Sequence edits to a minibinder against the tyrosine recombinase XerD

The target was the tyrosine recombinase XerD from Hyphomicrobiales, possibly a single domain of it.

Target sequence: MLAGIDRKTPAGSRDHAKFSLMFNTGARVQEVIDLRVRDVRLEPPHQVRFTGKGDKIRLCPIWPRTAQLLKELIQKQTNAKIR

Starting binder sequence: SPPDTLFGGDDSPEMRELLSQVMRKTRKPYDAKVAATGASEEKQEELADKYAPKAVALFRKLAAKR

The two are predicted to dock like this:
Amino acid sequence: MLAGIDRKTPAGSRDHAKFSLMFNTGARVQEVIDLRVRDVRLEPPHQVRFTGKGDKIRLCPIWPRTAQLLKELIQKQTNAKIR
Amino acid sequence: SPPDTLFGGDDSPEMRELLSQVMRKTRKPYDAKVAATGASEEKQEELADKYAPKAVALFRKLAAKR
């Protein structure tokens, strides 16, 4: 169906992971948009580093499902560059 | 390729506002469901799996109108 197909596209899987992270963490939109790959810890403990106002850093735990979605997103980016 | 940004894409003020709008609209039903069911952390995770596709669909619908 369209939703499943959309999630398999690069834009669809990216949007899905983005909203999943926001539901999980409650992070501000700006904090999520500014995230870099290096800010994500995919080995336990799964967490994301947010940089807030005044360059304050906080580590936010994330659910295993959120970590899986981010791992898949990052892997797709790496495979596209290699191939 | 993007300079290591996790999500990339359009980060204009218009897109940031759109993302905020979508989250405001979809977070209320999610929070209500969590409260009504007393959802454990694991159940909250499962519920988010249902609500994230709804947020994506709404975001795309609204983005197409702009």

All structures and outcomes below are a model's predictions, plausible but not checked by experiment.

(1) The first candidate combined F7->H, V22->R, Q44->R and A55->F. In the binder's N-terminal loop, F7 had nestled among target residues including A17, K18, V32, L70 and L73. V22 in helix 1 and A55 in helix 2 had touched target F19, and Q44 in helix 2 had touched target W63. Predicted affinity was far lower, and the starting design remained the running best. No reliable bound arrangement emerged. A polar ring in a largely hydrophobic pocket and crowding around F19 were both plausible causes.

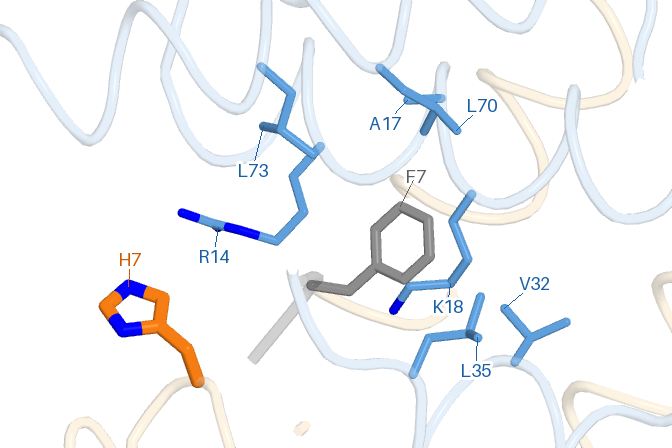
F7->H, overlaid on the earlier design's pose near target A17, K18, V32 and L73, with the old side chain gray, the new one orange and target residues blue. Throughout, dashed lines are the polar contacts of just the one model drawn; the description keeps to bonds found in a majority of the models.

(2) The next edits were D4->N and M23->Y. Loop residue D4 had formed a backbone hydrogen bond with target V37 and a salt bridge with target R38, while M23 in helix 1 had rested on target F19, M22 and F23. Predicted binding was essentially unchanged, and neither edit was kept. N4 retained only the backbone bond. Y23 left F19 but hydrogen-bonded to the M22 backbone, so gains and losses may have balanced.

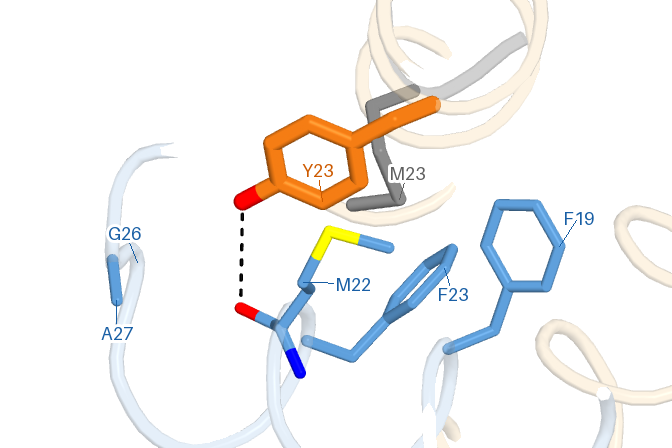
M23->Y beside target F19, M22 and F23.

(3) T5->E and S20->D placed acids at two peripheral positions. T5 in the loop had grazed target L35, R36 and V37, and S20 in helix 1 had grazed target V29. The candidate was level with the running best in predicted affinity and was set aside. Both new residues made only marginal contact and formed no salt bridge, which probably explained the lack of effect.

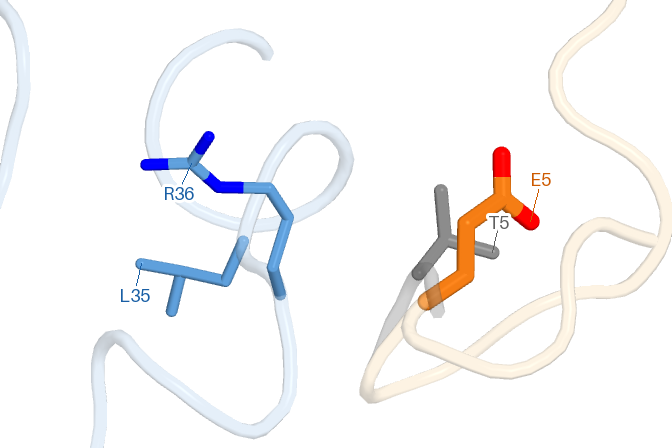
T5->E near target L35 and R36.

(4) G9->A changed a loop residue with no stable target contact, and S20->R lengthened the side chain that skimmed target V29. Predicted binding was improved, and this candidate became the running best. R20 packed against V29, presumably through the hydrocarbon portion of arginine. A9 still made no stable contact, but binder L6 and F7 shifted toward target V37 and I33. Better packing or a stiffer loop could each have contributed.

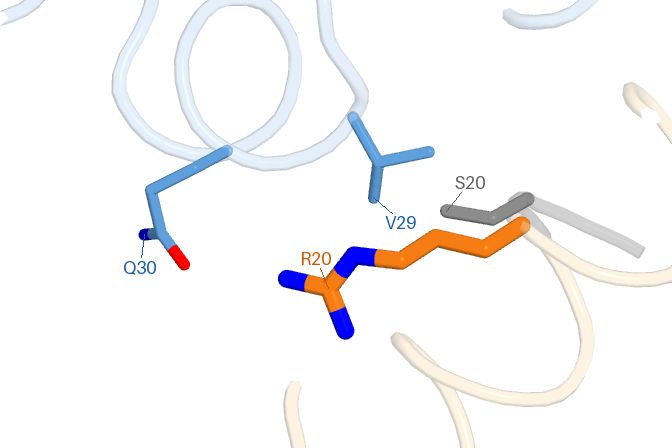
S20->R near target V29 and Q30.

(5) R27->K was paired with E41->F. R27 in helix 1 had lain against target F23 and hydrogen-bonded to the backbone of target M22 and F23. E41 in helix 2 had hydrogen-bonded to target W63. Predicted affinity was lower, and the pair was discarded. K27 still touched F23 and F41 packed against target I62 and W63, but neither kept its hydrogen bonding. The added hydrophobic contact apparently did not compensate, although which edit was responsible remained unclear.

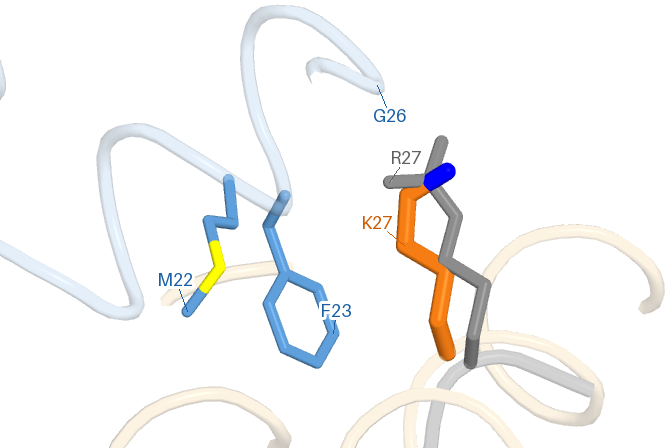
R27->K beside target M22, F23 and G26.

(6) This candidate carried R20->D and E41->P, at the residues contacting target V29 and W63, respectively. It had reduced predicted binding and was dropped. D20 still reached V29, whereas P41 lost the hydrogen bond and almost all contact with W63. That loss was a likely cause, though a short acid may also have suited the nonpolar V29 less well than arginine.

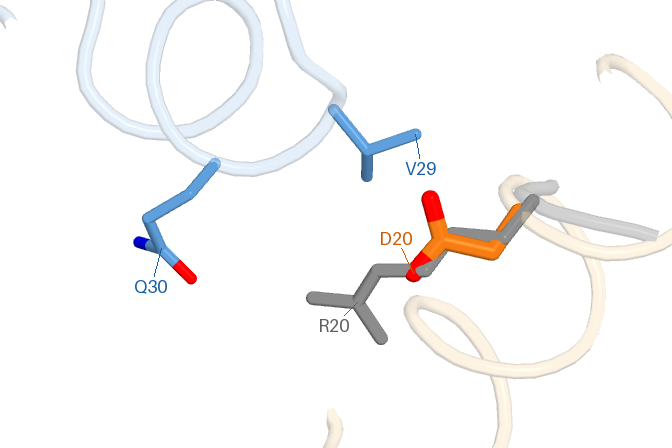
R20->D near target V29 and Q30.

(7) T26->V and Y30->F each removed a hydroxyl group from helix 1. T26 had only brushed target F23, and Y30 had packed against it. Predicted affinity hardly moved, so the running best stood. Both V26 and F30 packed against F23, while binder A55 lost its contact with that ring. Making this patch more hydrophobic seemed to offer little.

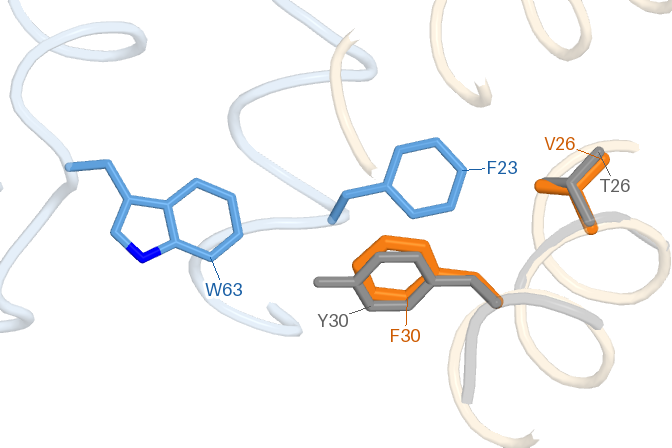
Y30->F and T26->V near target F23 and W63.

(8) T26->V, at the edge of target F23, was next combined with G8->F, at a loop glycine that had lightly touched target I33. Predicted binding was reduced, and the candidate was rejected. V26 again packed against F23, but F8 found no stable partner and binder F7 lost contact with I33. Since V26 had been tolerated in candidate 7, F8 was the likelier cause, perhaps because the loop needed glycine's flexibility there.

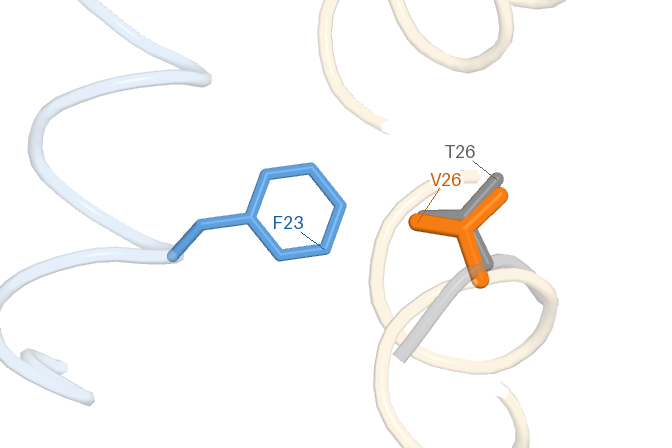
T26->V beside target F23.

(9) R27->I replaced the arginine bonded to the backbone of target M22 and F23, and A55->I enlarged a residue lying against target F19 and F23. The result was lower predicted affinity, and neither edit was retained. Both isoleucines touched F19 and F23, but the hydrogen bonds from position 27 disappeared, as did the distant backbone bond between binder D4 and target V37. The branched side chains may have wedged the binder slightly out of position.

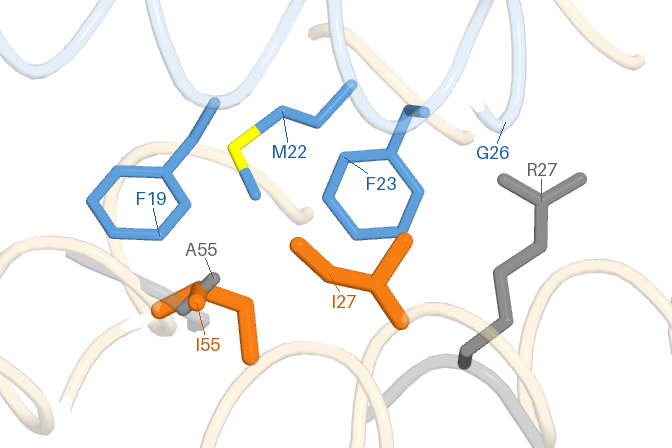
R27->I and A55->I around target F19, M22 and F23.

(10) R27->A truncated the same arginine, while F59->L altered a helix 2 residue resting on target D15 and F19. Predicted binding was about the same, and the running best was kept. L59 preserved both contacts, while A27 made no hydrogen bonds and scarcely reached target F23. The R27 bonds therefore appeared dispensable, which cast suspicion on E41->F in candidate 5 and on added bulk in candidate 9.

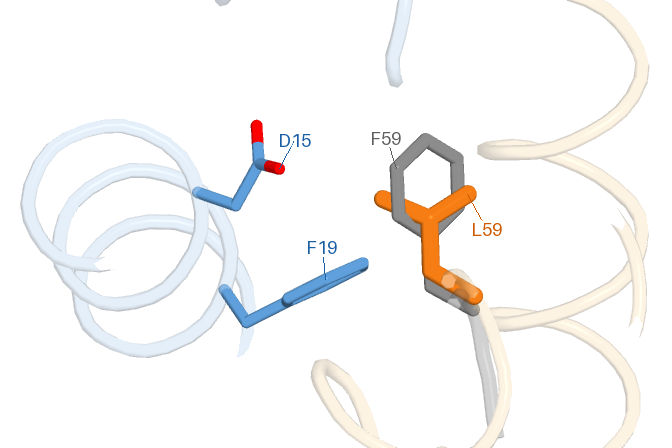
F59->L beside target D15 and F19.

(11) The edits here were L19->M, R27->N, K50->R and Y51->F. L19 in helix 1 had touched target K18, F19 and V29, R27 had engaged target M22 and F23, and Y51 in helix 2 had touched F23. K50 had no stable partner. No appreciable change in predicted affinity followed, and none was adopted. M19 traded F19 for target I33, F51 stayed on F23, R50 remained free and N27 barely reached F23. The conservative swaps seemed to preserve enough packing, and the R27 bonds again looked expendable.

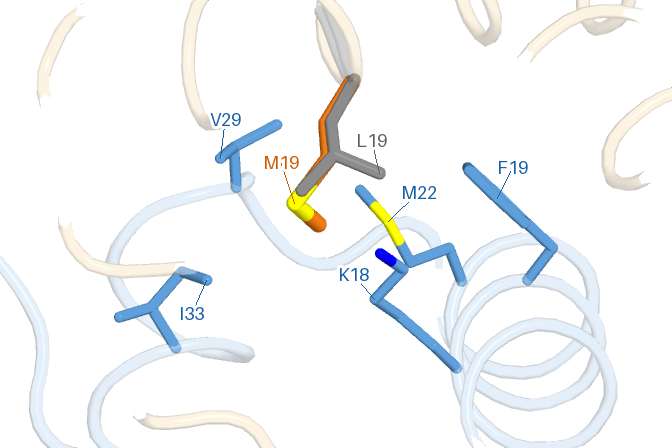
L19->M among target K18, F19, V29 and I33.

(12) D10->N, E41->P, Q44->Y and E45->K were applied together. Loop residue D10 had formed a salt bridge with target R14. The other three, all in helix 2, had contacted target W63, and E45 had also packed against target R65 and hydrogen-bonded to its backbone. Predicted binding was greatly reduced, and the candidate was discarded. N10 lost its partner, P41 barely reached W63, and K45 kept only packing against R65, although Y44 stayed on W63. Removing three acids and adding a lysine probably suited these arginine-bearing surfaces poorly.

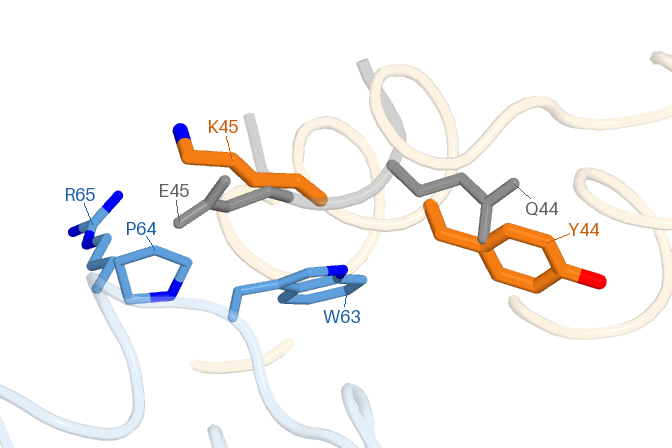
E45->K and Q44->Y near target W63, P64 and R65.

(13) D4->N returned, this time with L19->T. In the running best, D4 had a backbone bond to target V37 and a salt bridge to target K81, and L19 lay against target K18, F19 and V29. Predicted affinity was higher, making this the new running best. N4 kept the backbone bond. T19 hydrogen-bonded to K18 and packed against target F19, M22 and V29, and binder D10 gained a salt bridge to K18. Threonine's hydroxyl and methyl groups plausibly matched this mixed surface, although the edit was never tested alone.

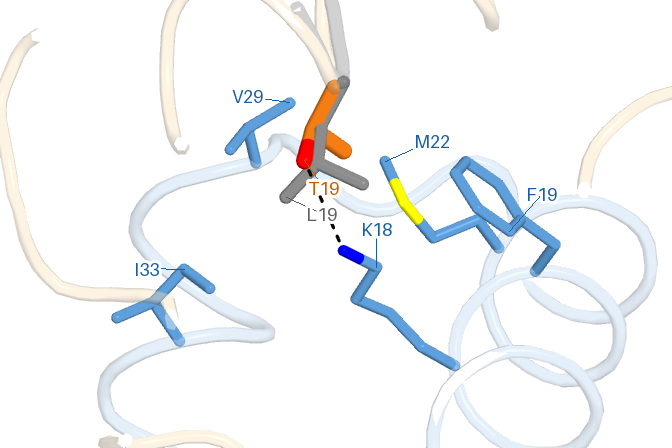
L19->T among target K18, F19, M22 and V29.

(14) A55->I, facing target F19 and F23, was combined with R60->N, at a helix 2 arginine that formed a salt bridge with target D15. With predicted binding reduced, the running best was unchanged. I55 touched the same rings as alanine, while N60 barely reached D15, and binder A52 lost contact with target S20. Both the missing charge pair and crowding at position 55 were credible explanations.

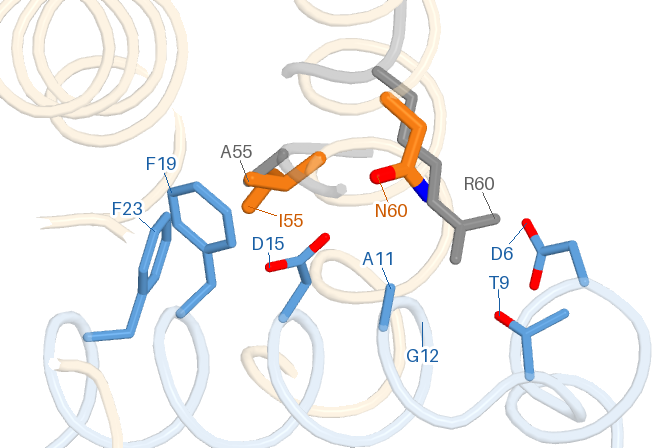
R60->N and A55->I near target D15, F19 and F23.

(15) F7->L and R16->Y came next. F7 had occupied the pocket lined by target R14, A17, K18, V32, I33 and L73. R16 in helix 1 had touched target V29 and hydrogen-bonded to target Q30. The pair gave lower predicted affinity and was not kept. L7 touched only K18, and the neighboring loop lost contacts with target L35 and V37. Y16 packed against V29, Q30 and I33 without the hydrogen bond. Leucine probably underfilled the pocket and loosened the loop.

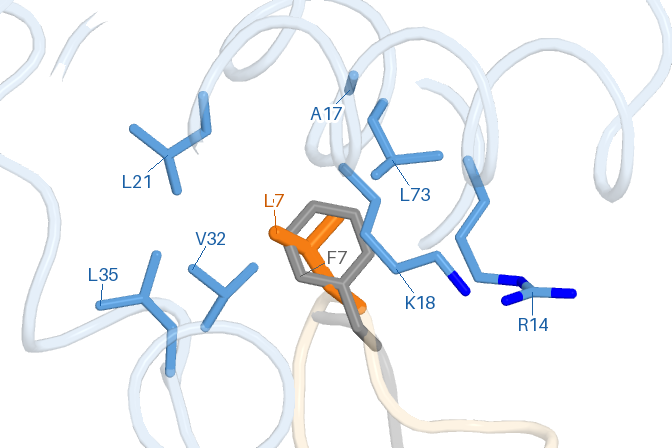
F7->L among target A17, K18, V32 and L73.

(16) This candidate contained D11->N, A48->M, P53->G and F59->Y. Loop residue D11 had touched target I33 while lying near the like-charged target D34. In helix 2, A48 had touched target W63, P53 had grazed target H16, and F59 had rested on target D15 and F19. Predicted binding was improved, and all four edits entered the running best. M48 reached target S20, N24, W63, R65 and T66, apparently filling space that alanine had left empty. N11 kept I33 without the charge conflict, Y59 added a hydrogen bond to target K18, and G53 remained marginal. Their separate contributions were unresolved.

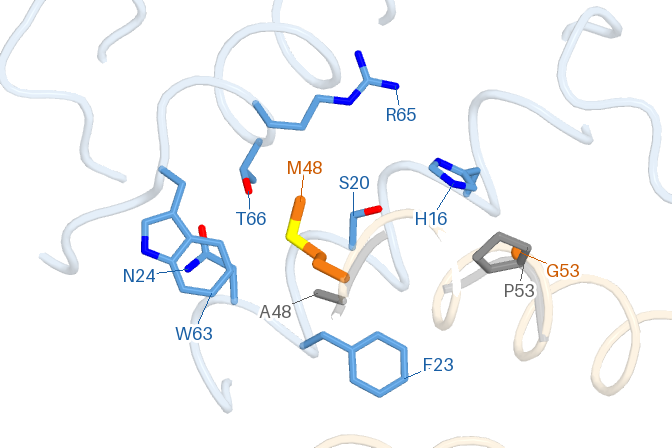
A48->M and P53->G near target H16, S20, N24, W63, R65 and T66.

(17) N4->G, L6->A and Y30->G shortened three side chains, while E41->Y introduced a ring. N4 had contacted target V37 and K81, Y30 target F23, and E41 target W63. L6 had packed against target L35, V37, L73 and I74, with backbone bonds to L35 and target Q77. Predicted affinity was much lower, and the candidate was rejected. The loop's backbone bonds survived and Y41 touched W63, but A6 packed only against L35 and G30 lost F23. Backbone pairing apparently could not replace hydrophobic packing, and glycine may also have destabilized helix 1.

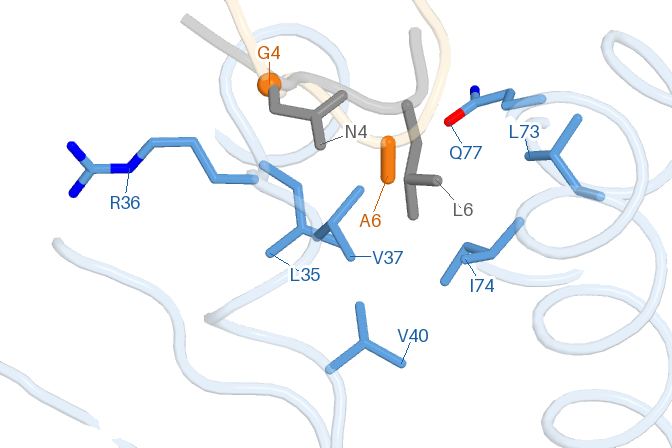
L6->A and N4->G near target L35, V37, L73, I74 and Q77.

(18) A9->G restored glycine where alanine had brushed target R14, and Y30->F again removed the hydroxyl from a ring lying against target F23. Predicted binding was effectively unchanged, and the running best was retained. Both residues kept their contacts. Binder D10 and T19 lost their polar bonds to target K18, perhaps offset by new loop packing against target L21 and R36. The tolerance of G9 suggested, without proving, that S20->R had mattered more in candidate 4.

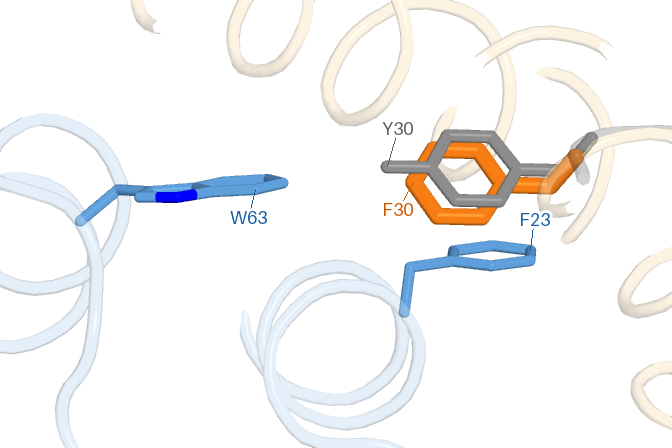
Y30->F near target F23 and W63.

Candidate 16 was the best overall, with far higher predicted affinity than the starting design and a confidently modelled interface. It carried D4->N, G9->A, D11->N, L19->T, S20->R, A48->M, P53->G and F59->Y.

Final binder sequence: SPPNTLFGADNSPEMRELTRQVMRKTRKPYDAKVAATGASEEKQEELMDKYAGKAVALYRKLAAKR

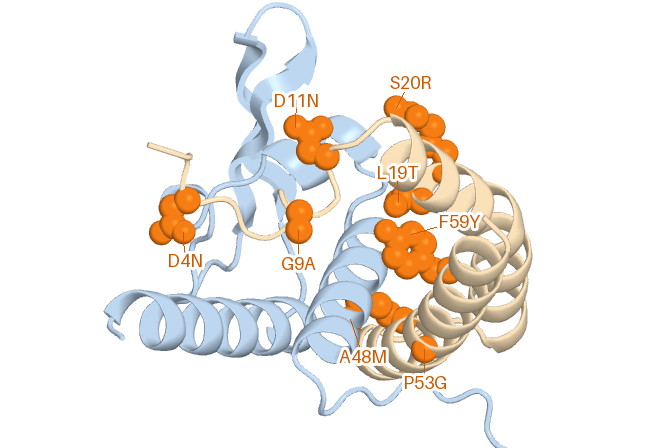
The final complex, with the target pale blue, the binder pale orange and side chains that differ from the start shown as orange spheres.

Taken together, the predictions favored a loop anchored by binder L6 and F7, large hydrophobic residues against the target surface around V32, L35 and L73, supported by backbone bonds to target L35 and V37. Along the helices, they favored nonpolar cover for target F19 and F23, including a ring at binder position 30 and a small alanine at 55. The best design also placed a long, flexible methionine at 48 beside target W63 and arginine at 20 against target V29.

Around these contacts, the predictions favored complementary polar groups: binder T19 and Y59 toward target K18, D10 toward target R14 and K18, E45 and D49 toward target R65, R60 toward target D15, and a neutral residue at 11 near target D34. Binder positions 5, 9 and 27 appeared more tolerant. The changes to avoid were smaller or more polar loop anchors, bulk at 8 or 55, replacement of E41, and loss of the charges at 10, 45 or 60, although each was seen only alongside other edits.